The target is the ribonuclease VapC: MVDTSVLIDPPPEAAMPEEASVAAITLAELVAGVHATRDPNERAARQDRLHRVQATLEALPFDAEAARAYGRVFAAITGAGRKARGKRAIDLLIAATALSVGLPLYTRNIDDFSGLEGVVDIVEVRA

The starting minibinder has 85 residues: PSLREKVEALIRDLENIPSVKAAFLARAFQIYLANSENPDSEEDIEAMREVAKTFIGYVEDNMEDPEARRATIRAFERFLESLDQ

Backbone model:
């Protein structure tokens, strides 16, 4: 499963997972991003990205399984003395989705998932 | 009222708040309801309580408009109270 950072700045195909998926929460975030900009060129670029992601990646739901997995993610973060708030709150929902389906999470910002190394398989994308 | 009905009430409250971030949160819970098969166990209620608490923190840290921020937090607090019934 890939997060927003990978969708915005995709690596070469060789560095991508063979079957890439995305959290439905990440799609909702991309949709919100289209409506958040007033620059017509930026809006068009964000809309094109959204359409490409919807056409090429399987969307994994935020469902009861993911919500139950969130308890484990939350416990790991708070046990590590970290916040489960702010921007990280959305990242933790994405991690919980990955945990619920047993998939690795691909990100360019591995520090955003610090504390989850023993709970979710987090793969840093450098290319 | 079921967990589904409680989440539906939260969604309605969030949709009435004129904020992109509140609309995003409403959409997150719509996705939850669309993809969950009758989530009404004690475990499902506890998971939603933890999610709601996390989103209160998200709103406090990320919603710039104080009126929208207060309205969104109140919506989650009403939801949390309903889970205790």
């Amino acid at each position: 499963m890939v997060d927003t950072s990978v969708l915005i700045d995709p690596p070469p195909e060789a560095a991508m997972p063979e079957e890439a998926s995305v959290a439905a929460i990440t799609l909702a975030e991309l949709v919100a991003g289209v409506h958040a900009t007033r620059d017509p060129n930026e809006r068009a670029a964000r809309q094109d990205r959204l359409h490409r992601v919807q056409a090429t990646l399987e969307a994994l739901p935020f469902d009861a399984e993911a919500a139950r997995a969130y308890g484990r993610v939350f416990a790991a973060i708070t046990g590590a003395g970290r916040k489960a708030r702010g921007k990280r709150a959305i990242d933790l929902l994405i991690a919980a989705t990955a945990l619920s389906v047993g998939l690795p999470l691909y990100t360019r910002n591995i520090d955003d998932f610090s504390g989850l190394e023993g709970v979710v398989d987090i793969v840093e994308v450098r290319a | 009222p079921s967990l589904r009905e409680k989440v539906e009430a939260l969604i309605r409250d969030l949709e009435n708040i004129p904020s992109v971030k509140a609309a995003f949160l409403a959409r997150a819970f719509q996705i939850y309801l669309a993809n969950s098969e009758n989530p009404d166990s004690e475990e499902d209620i506890e998971a939603m309580r933890e999610v709601a608490k996390t989103f209160i923190g998200y709103v406090e840290d990320n919603m710039e408009d104080p009126e929208a921020r207060r309205a969104t937090i109140r919506a989650f607090e009403r939801f949390l109270e309903s889970l205790d019934q």

The site on VapC combines helical surfaces, including Ala24 to His35 and Ala64 to Phe74, with loops around Phe62 and Arg85. The binder meets it mainly through helices 2 and 3. Every structure and binding outcome here is computed, and none is measured. Each candidate is compared with the template, the best design so far.

Q: The budget covers only mutations that improve binding. Does A47I qualify?

A: It doesn't; predicted binding drops sharply. Ala47, in binder helix 3, rests against target Ala67 and Arg68, and with isoleucine the model finds no reliable bound arrangement. A side chain that branches so near the backbone may fit poorly here.

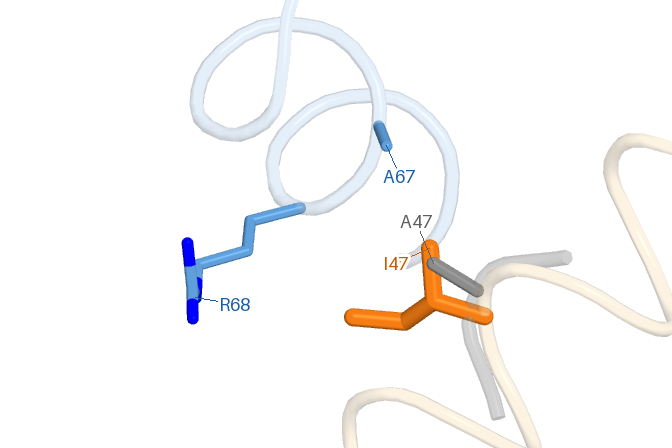
A47I beside target Ala67 and Arg68, with the old side chain gray, the new one orange and target residues blue. Each close-up shows one of several predicted models, with close polar atoms joined by dashes; the text goes by what most predictions agree on, which may be fewer bonds.

Q: Is E43W likely to strengthen binding?

A: No, it is predicted to weaken it greatly. Glu43 in binder helix 3 lies against target Arg68, whereas the tryptophan candidate cannot be placed with confidence. A bulky neutral ring may suit that arginine less than a flexible acid does.

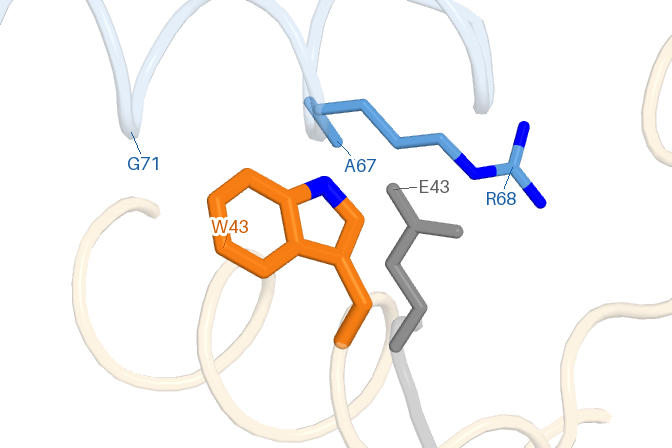
E43W with target Ala67, Arg68 and Gly71.

Q: Where does N62E belong: stronger binder, weaker binder, or no change?

A: Stronger binder, by prediction. Asn62 in binder helix 3 touches target Gly86, and glutamate keeps that contact while also reaching Lys87. Its extra length, and perhaps its negative charge near a lysine, could explain the gain. N62E enters the template.

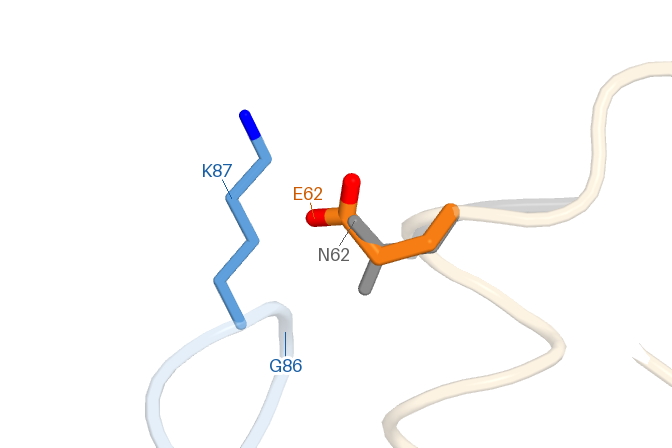
N62E with target Gly86 and Lys87.

Q: Should E60K go into the affinity-maturation round?

A: No; it seems to undermine modelled binding. Glu60 in binder helix 3 forms a salt bridge with target Arg85, while lysine finds no lasting partner. Placing a positive charge near the arginine probably causes repulsion.

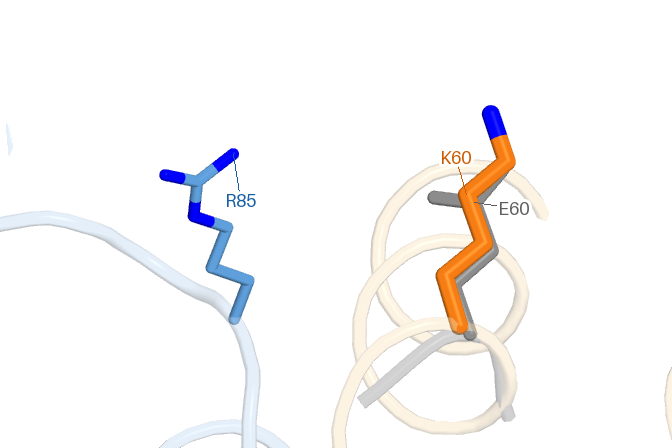
E60K with target Arg85.

Q: Does E62D qualify as an improvement worth paying for?

A: It doesn't; computed binding falls steeply. Binder Glu62 contacts target Gly86 and Lys87, but aspartate yields no trustworthy complex. The charge is unchanged, which points to the shorter side chain as the problem.

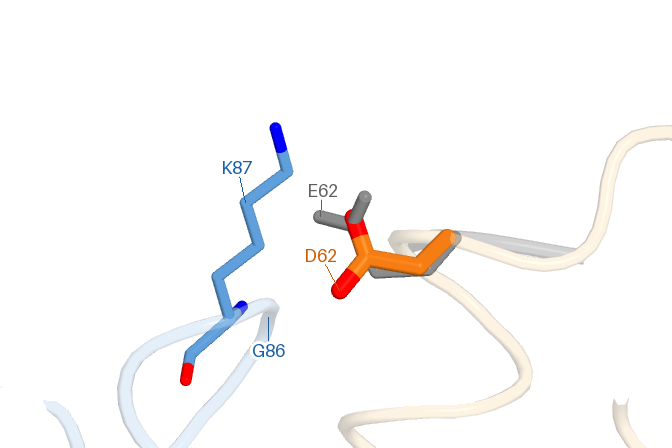
E62D laid onto the earlier design's pose, with target Gly86 and Lys87.

Q: Is A71E likely to tighten binding?

A: No, the prediction is roughly neutral. Position 71 sits in binder helix 4, where neither alanine nor glutamate keeps hold of the target. Binder Tyr58 loses its contact with target Ala89 at no evident cost, and the template stands.

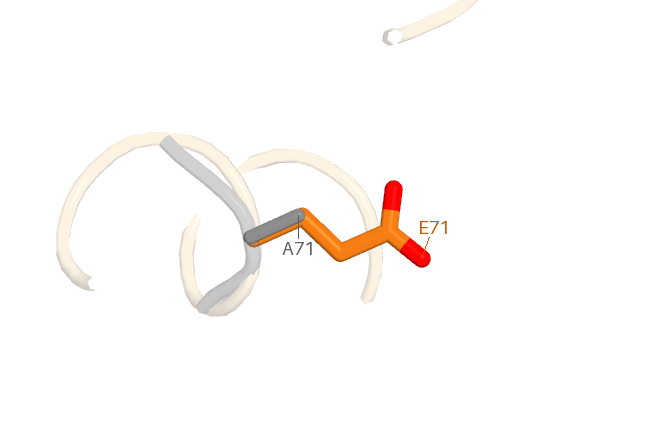
A71E, with no target residue close enough to draw.

Q: Is the S36Y candidate a stronger binder, a weaker one, or unchanged?

A: Weaker, in the model. Ser36, in a binder loop, hydrogen-bonds to the backbone of target Ala64. Tyrosine still touches that alanine but loses the bond, a plausible cause of the decline. Elsewhere, binder Glu62 gains a hydrogen bond to the backbone of target Lys87, and binder Tyr58 leaves target Ala89.

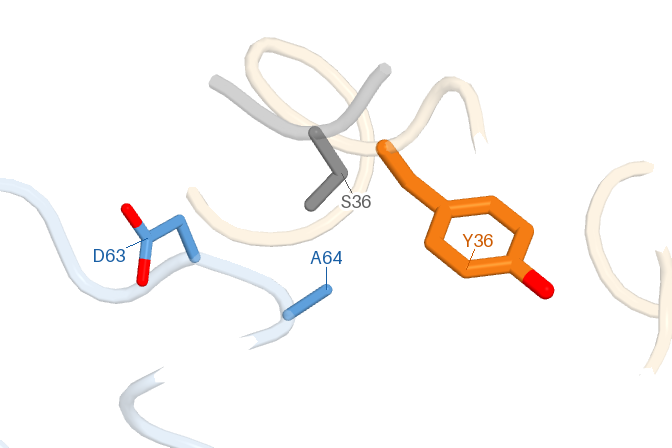
S36Y with target Asp63 and Ala64.

Q: Should I31V advance to affinity maturation?

A: No; it is predicted to damage binding severely. Ile31 in binder helix 2 nestles against target Ala24 and Phe62. Valine is just one carbon smaller, yet gives no dependable binding mode, perhaps because it leaves this hydrophobic patch underfilled.

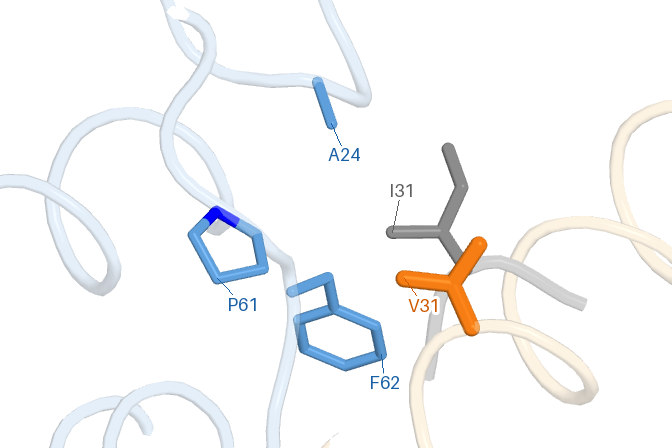
I31V with target Ala24, Pro61 and Phe62.

Q: With funds only for better binders, does I31L make the cut?

A: It doesn't; predicted binding goes down. Leucine keeps target Ala24 but loses Phe62. Binder Asn35 picks up target Asp63, while binder Ser36 and Tyr58 lose packing against target Ala64 and Ala89, respectively. Leucine and isoleucine are isomers, so shape appears to matter as well as size.

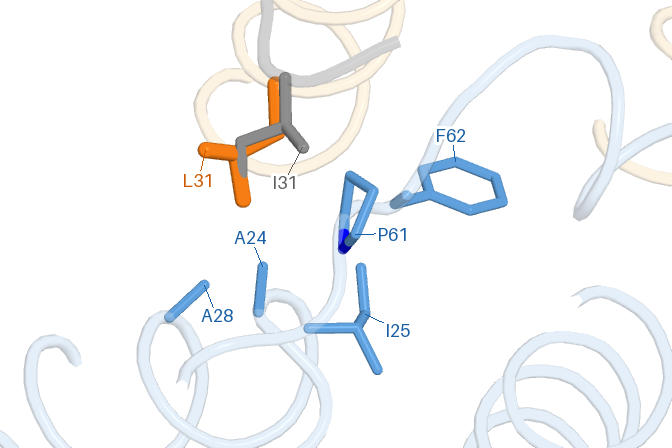
I31L with target Ala24, Ile25, Ala28, Pro61 and Phe62.

Q: Is A28I likely to strengthen binding?

A: Yes, and the predicted gain is large. Ala28 in binder helix 2 only grazes target Ile25 and Phe62, whereas isoleucine settles against both. Nearby, binder Phe24 trades target Ile25 for Ala32. The larger side chain probably buries hydrophobic surface that alanine leaves uncovered. A28I joins the template.

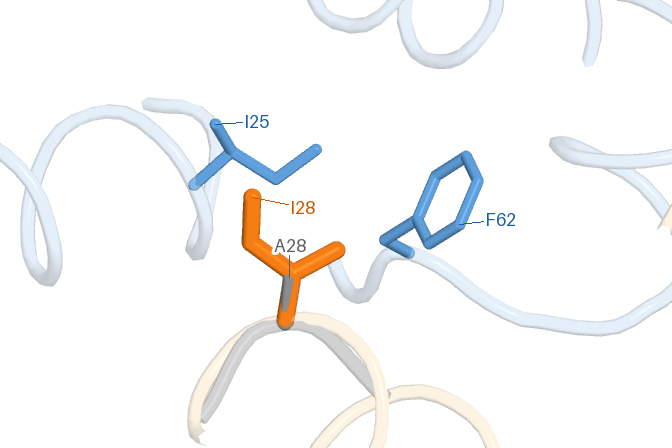
A28I with target Ile25 and Phe62.

Q: On this new template, which bin takes E62D: stronger, weaker, or no change?

A: Weaker, as computed. Glutamate lies against target Gly86 and Lys87, while aspartate merely brushes Lys87, again suggesting that reach matters. Binder Tyr58 also shifts from target Ala89 to Gly86.

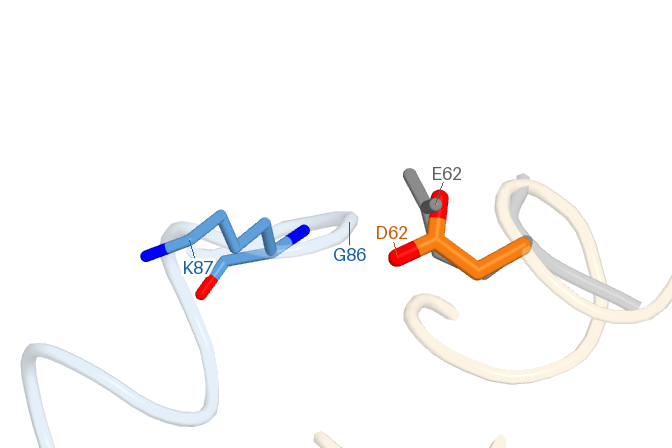
E62D with target Gly86 and Lys87.

Q: Should E50L go into the maturation round?

A: Yes; it seems to boost predicted binding. Glu50 in binder helix 3 touches target Tyr70, and leucine extends the contact to Phe74. A nonpolar side chain is likely a better neighbor for these aromatic rings than a charged one. E50L is carried forward.

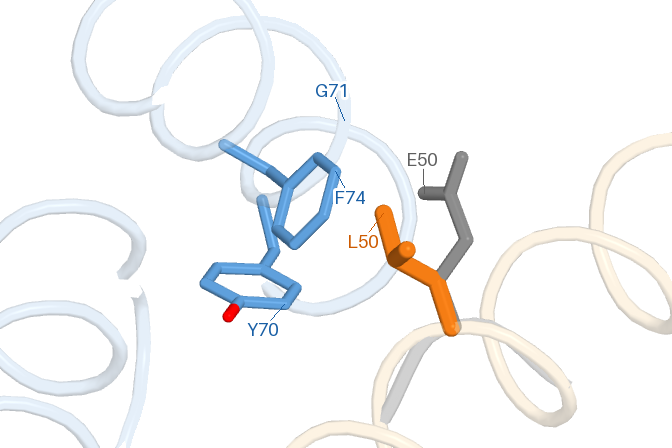
E50L with target Tyr70, Gly71 and Phe74.

Q: Does A71E, made on the updated template, earn a share of the budget?

A: It doesn't; modelled binding is flat. Neither residue at this helix 4 position engages the target steadily. Binder Ser36 loses its packing against target Ala64, apparently without consequence.

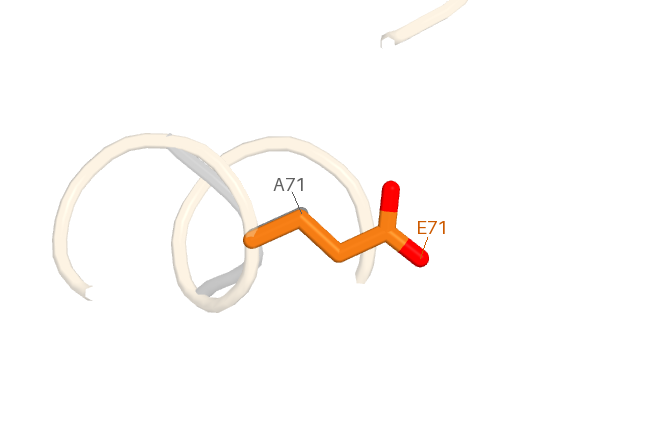
A71E, with no target residue near enough to appear.

Q: Is I31Q likely to improve binding?

A: No, weaker binding is expected. Glutamine stays against target Ala24 and adds a hydrogen bond to its backbone, but gives up isoleucine's contact with Phe62. Packing between binder Ser36 and target Ala64 also goes. The polar bond seems not to repay the lost hydrophobic fit.

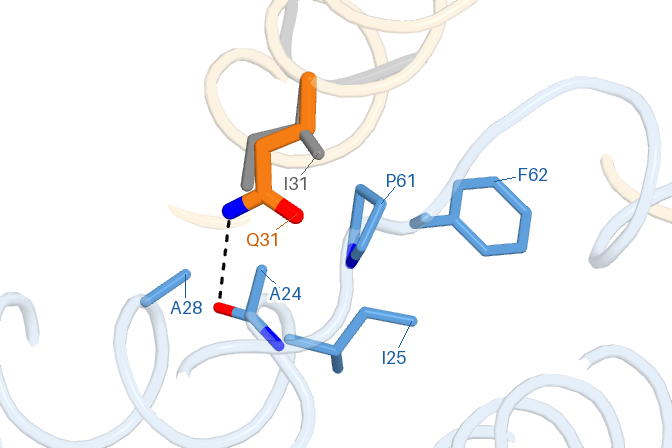
I31Q with target Ala24, Ile25, Ala28, Pro61 and Phe62.

Q: How does A47M sort: stronger binder, weaker binder, or no change?

A: No change is predicted, so the template keeps alanine. Methionine retains target Ala67 and Arg68 and adds Gly71. Binder Glu43 gains a salt bridge to target Arg68, as binder Ser36 loses packing against target Ala64. A flexible, unbranched chain may fit where isoleucine does not, though the two are tested on different templates.

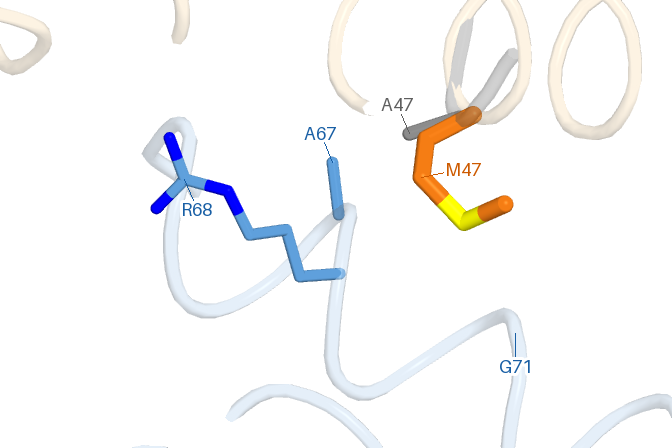
A47M with target Ala67, Arg68 and Gly71.

Q: Does G57Y belong in affinity maturation?

A: It is optional; computed binding seems unaffected, and the template stays. Gly57 in binder helix 3 scarcely meets target Arg85 and Gly86. Tyrosine leans on Arg85, while binder Ser36 loses packing against target Ala64, with no net benefit.

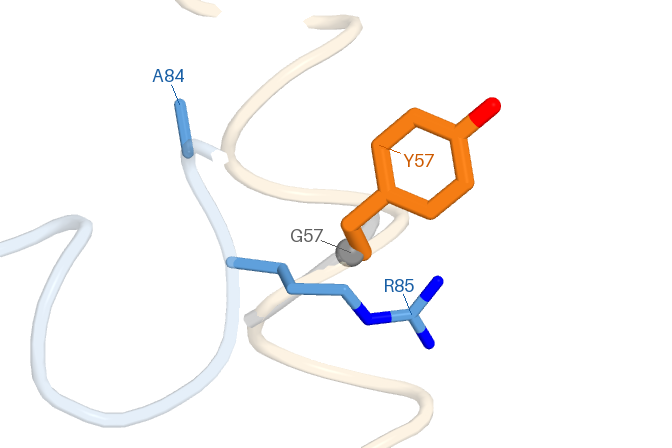
G57Y with target Ala84 and Arg85.

Q: If only gains are funded, does G57Q qualify?

A: It doesn't; predicted binding is level. Glutamine also lies against target Arg85, which glycine hardly reaches. Binder Ser36 and Thr54 lose packing against target Ala64 and Ala84, respectively, and binder Glu60 loses its salt bridge to target Arg85. The contacts don't explain why this costs so little.

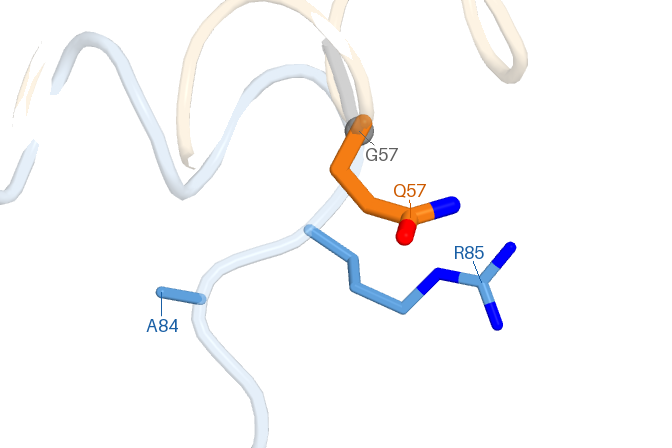
G57Q with target Ala84 and Arg85.

Q: Is E60G likely to strengthen binding?

A: No, it is modelled as about neutral and is not kept. Glycine drops the salt bridge to target Arg85. Binder Tyr58 gains target Gly86, while binder Ser36 and Thr54 again lose packing against target Ala64 and Ala84. The bridge thus looks dispensable, so the E60K penalty more likely comes from the positive charge.

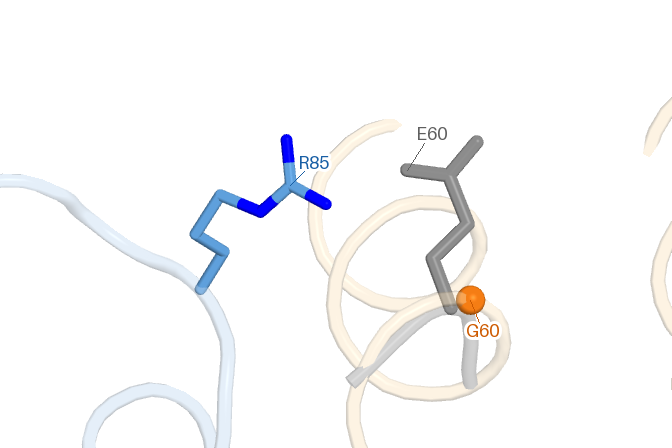
E60G with target Arg85.

Q: Which bin fits Y58V: stronger binder, weaker binder, or no change?

A: Weaker binder, according to the prediction. Tyr58 in binder helix 3 covers target Ala89 and Ile90, while valine only skims Gly86 and Ala89, probably being too short to replace the ring. Binder Ser36, Thr54 and Glu62 also lose packing against target Ala64, Ala84 and Lys87, respectively.

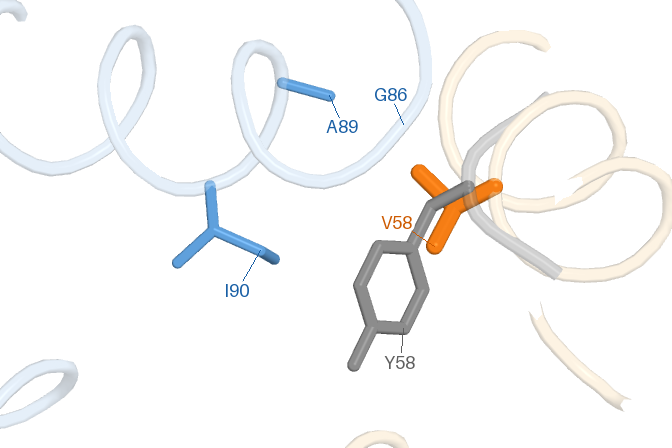
Y58V with target Gly86, Ala89 and Ile90.

The best design overall carries A28I/E50L/N62E and is predicted to bind far better than the start, with a confidently modelled interface.

Its sequence is: PSLREKVEALIRDLENIPSVKAAFLARIFQIYLANSENPDSEEDIEAMRLVAKTFIGYVEDEMEDPEARRATIRAFERFLESLDQ

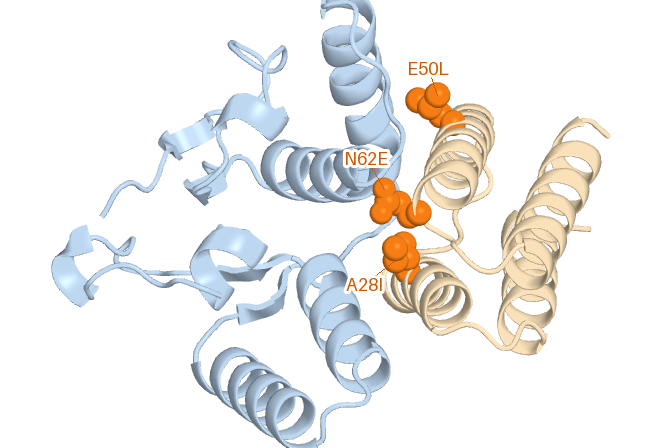
The final complex, with the target pale blue, the binder pale orange and the side chains of A28I/E50L/N62E as orange spheres.

Against VapC, the predictions favor closely fitted hydrophobic side chains. On binder helix 2, that means isoleucine at 28 against target Ile25 and Phe62, and isoleucine at 31 against target Ala24 and Phe62. On helix 3, it means leucine at 50 against target Tyr70 and Phe74, and a large residue such as tyrosine at 58 over target Ala89 and Ile90. Binder Phe24, Tyr32, Asp44, Thr54 and Asp61 also form part of the modelled interface, though no mutation tests them.

Among polar positions, the predictions favor serine at binder 36, bonding to the backbone of target Ala64, and glutamate at 62, long enough to reach target Gly86 and Lys87. They argue against valine, leucine or glutamine at binder 31, tyrosine at 36, tryptophan at 43, isoleucine at 47, valine at 58, lysine at 60 and aspartate at 62. The mutations tried at binder 57 and 71, like methionine at 47 and glycine at 60, leave predicted binding about where it is, so a contact gained or lost need not change how a design fares.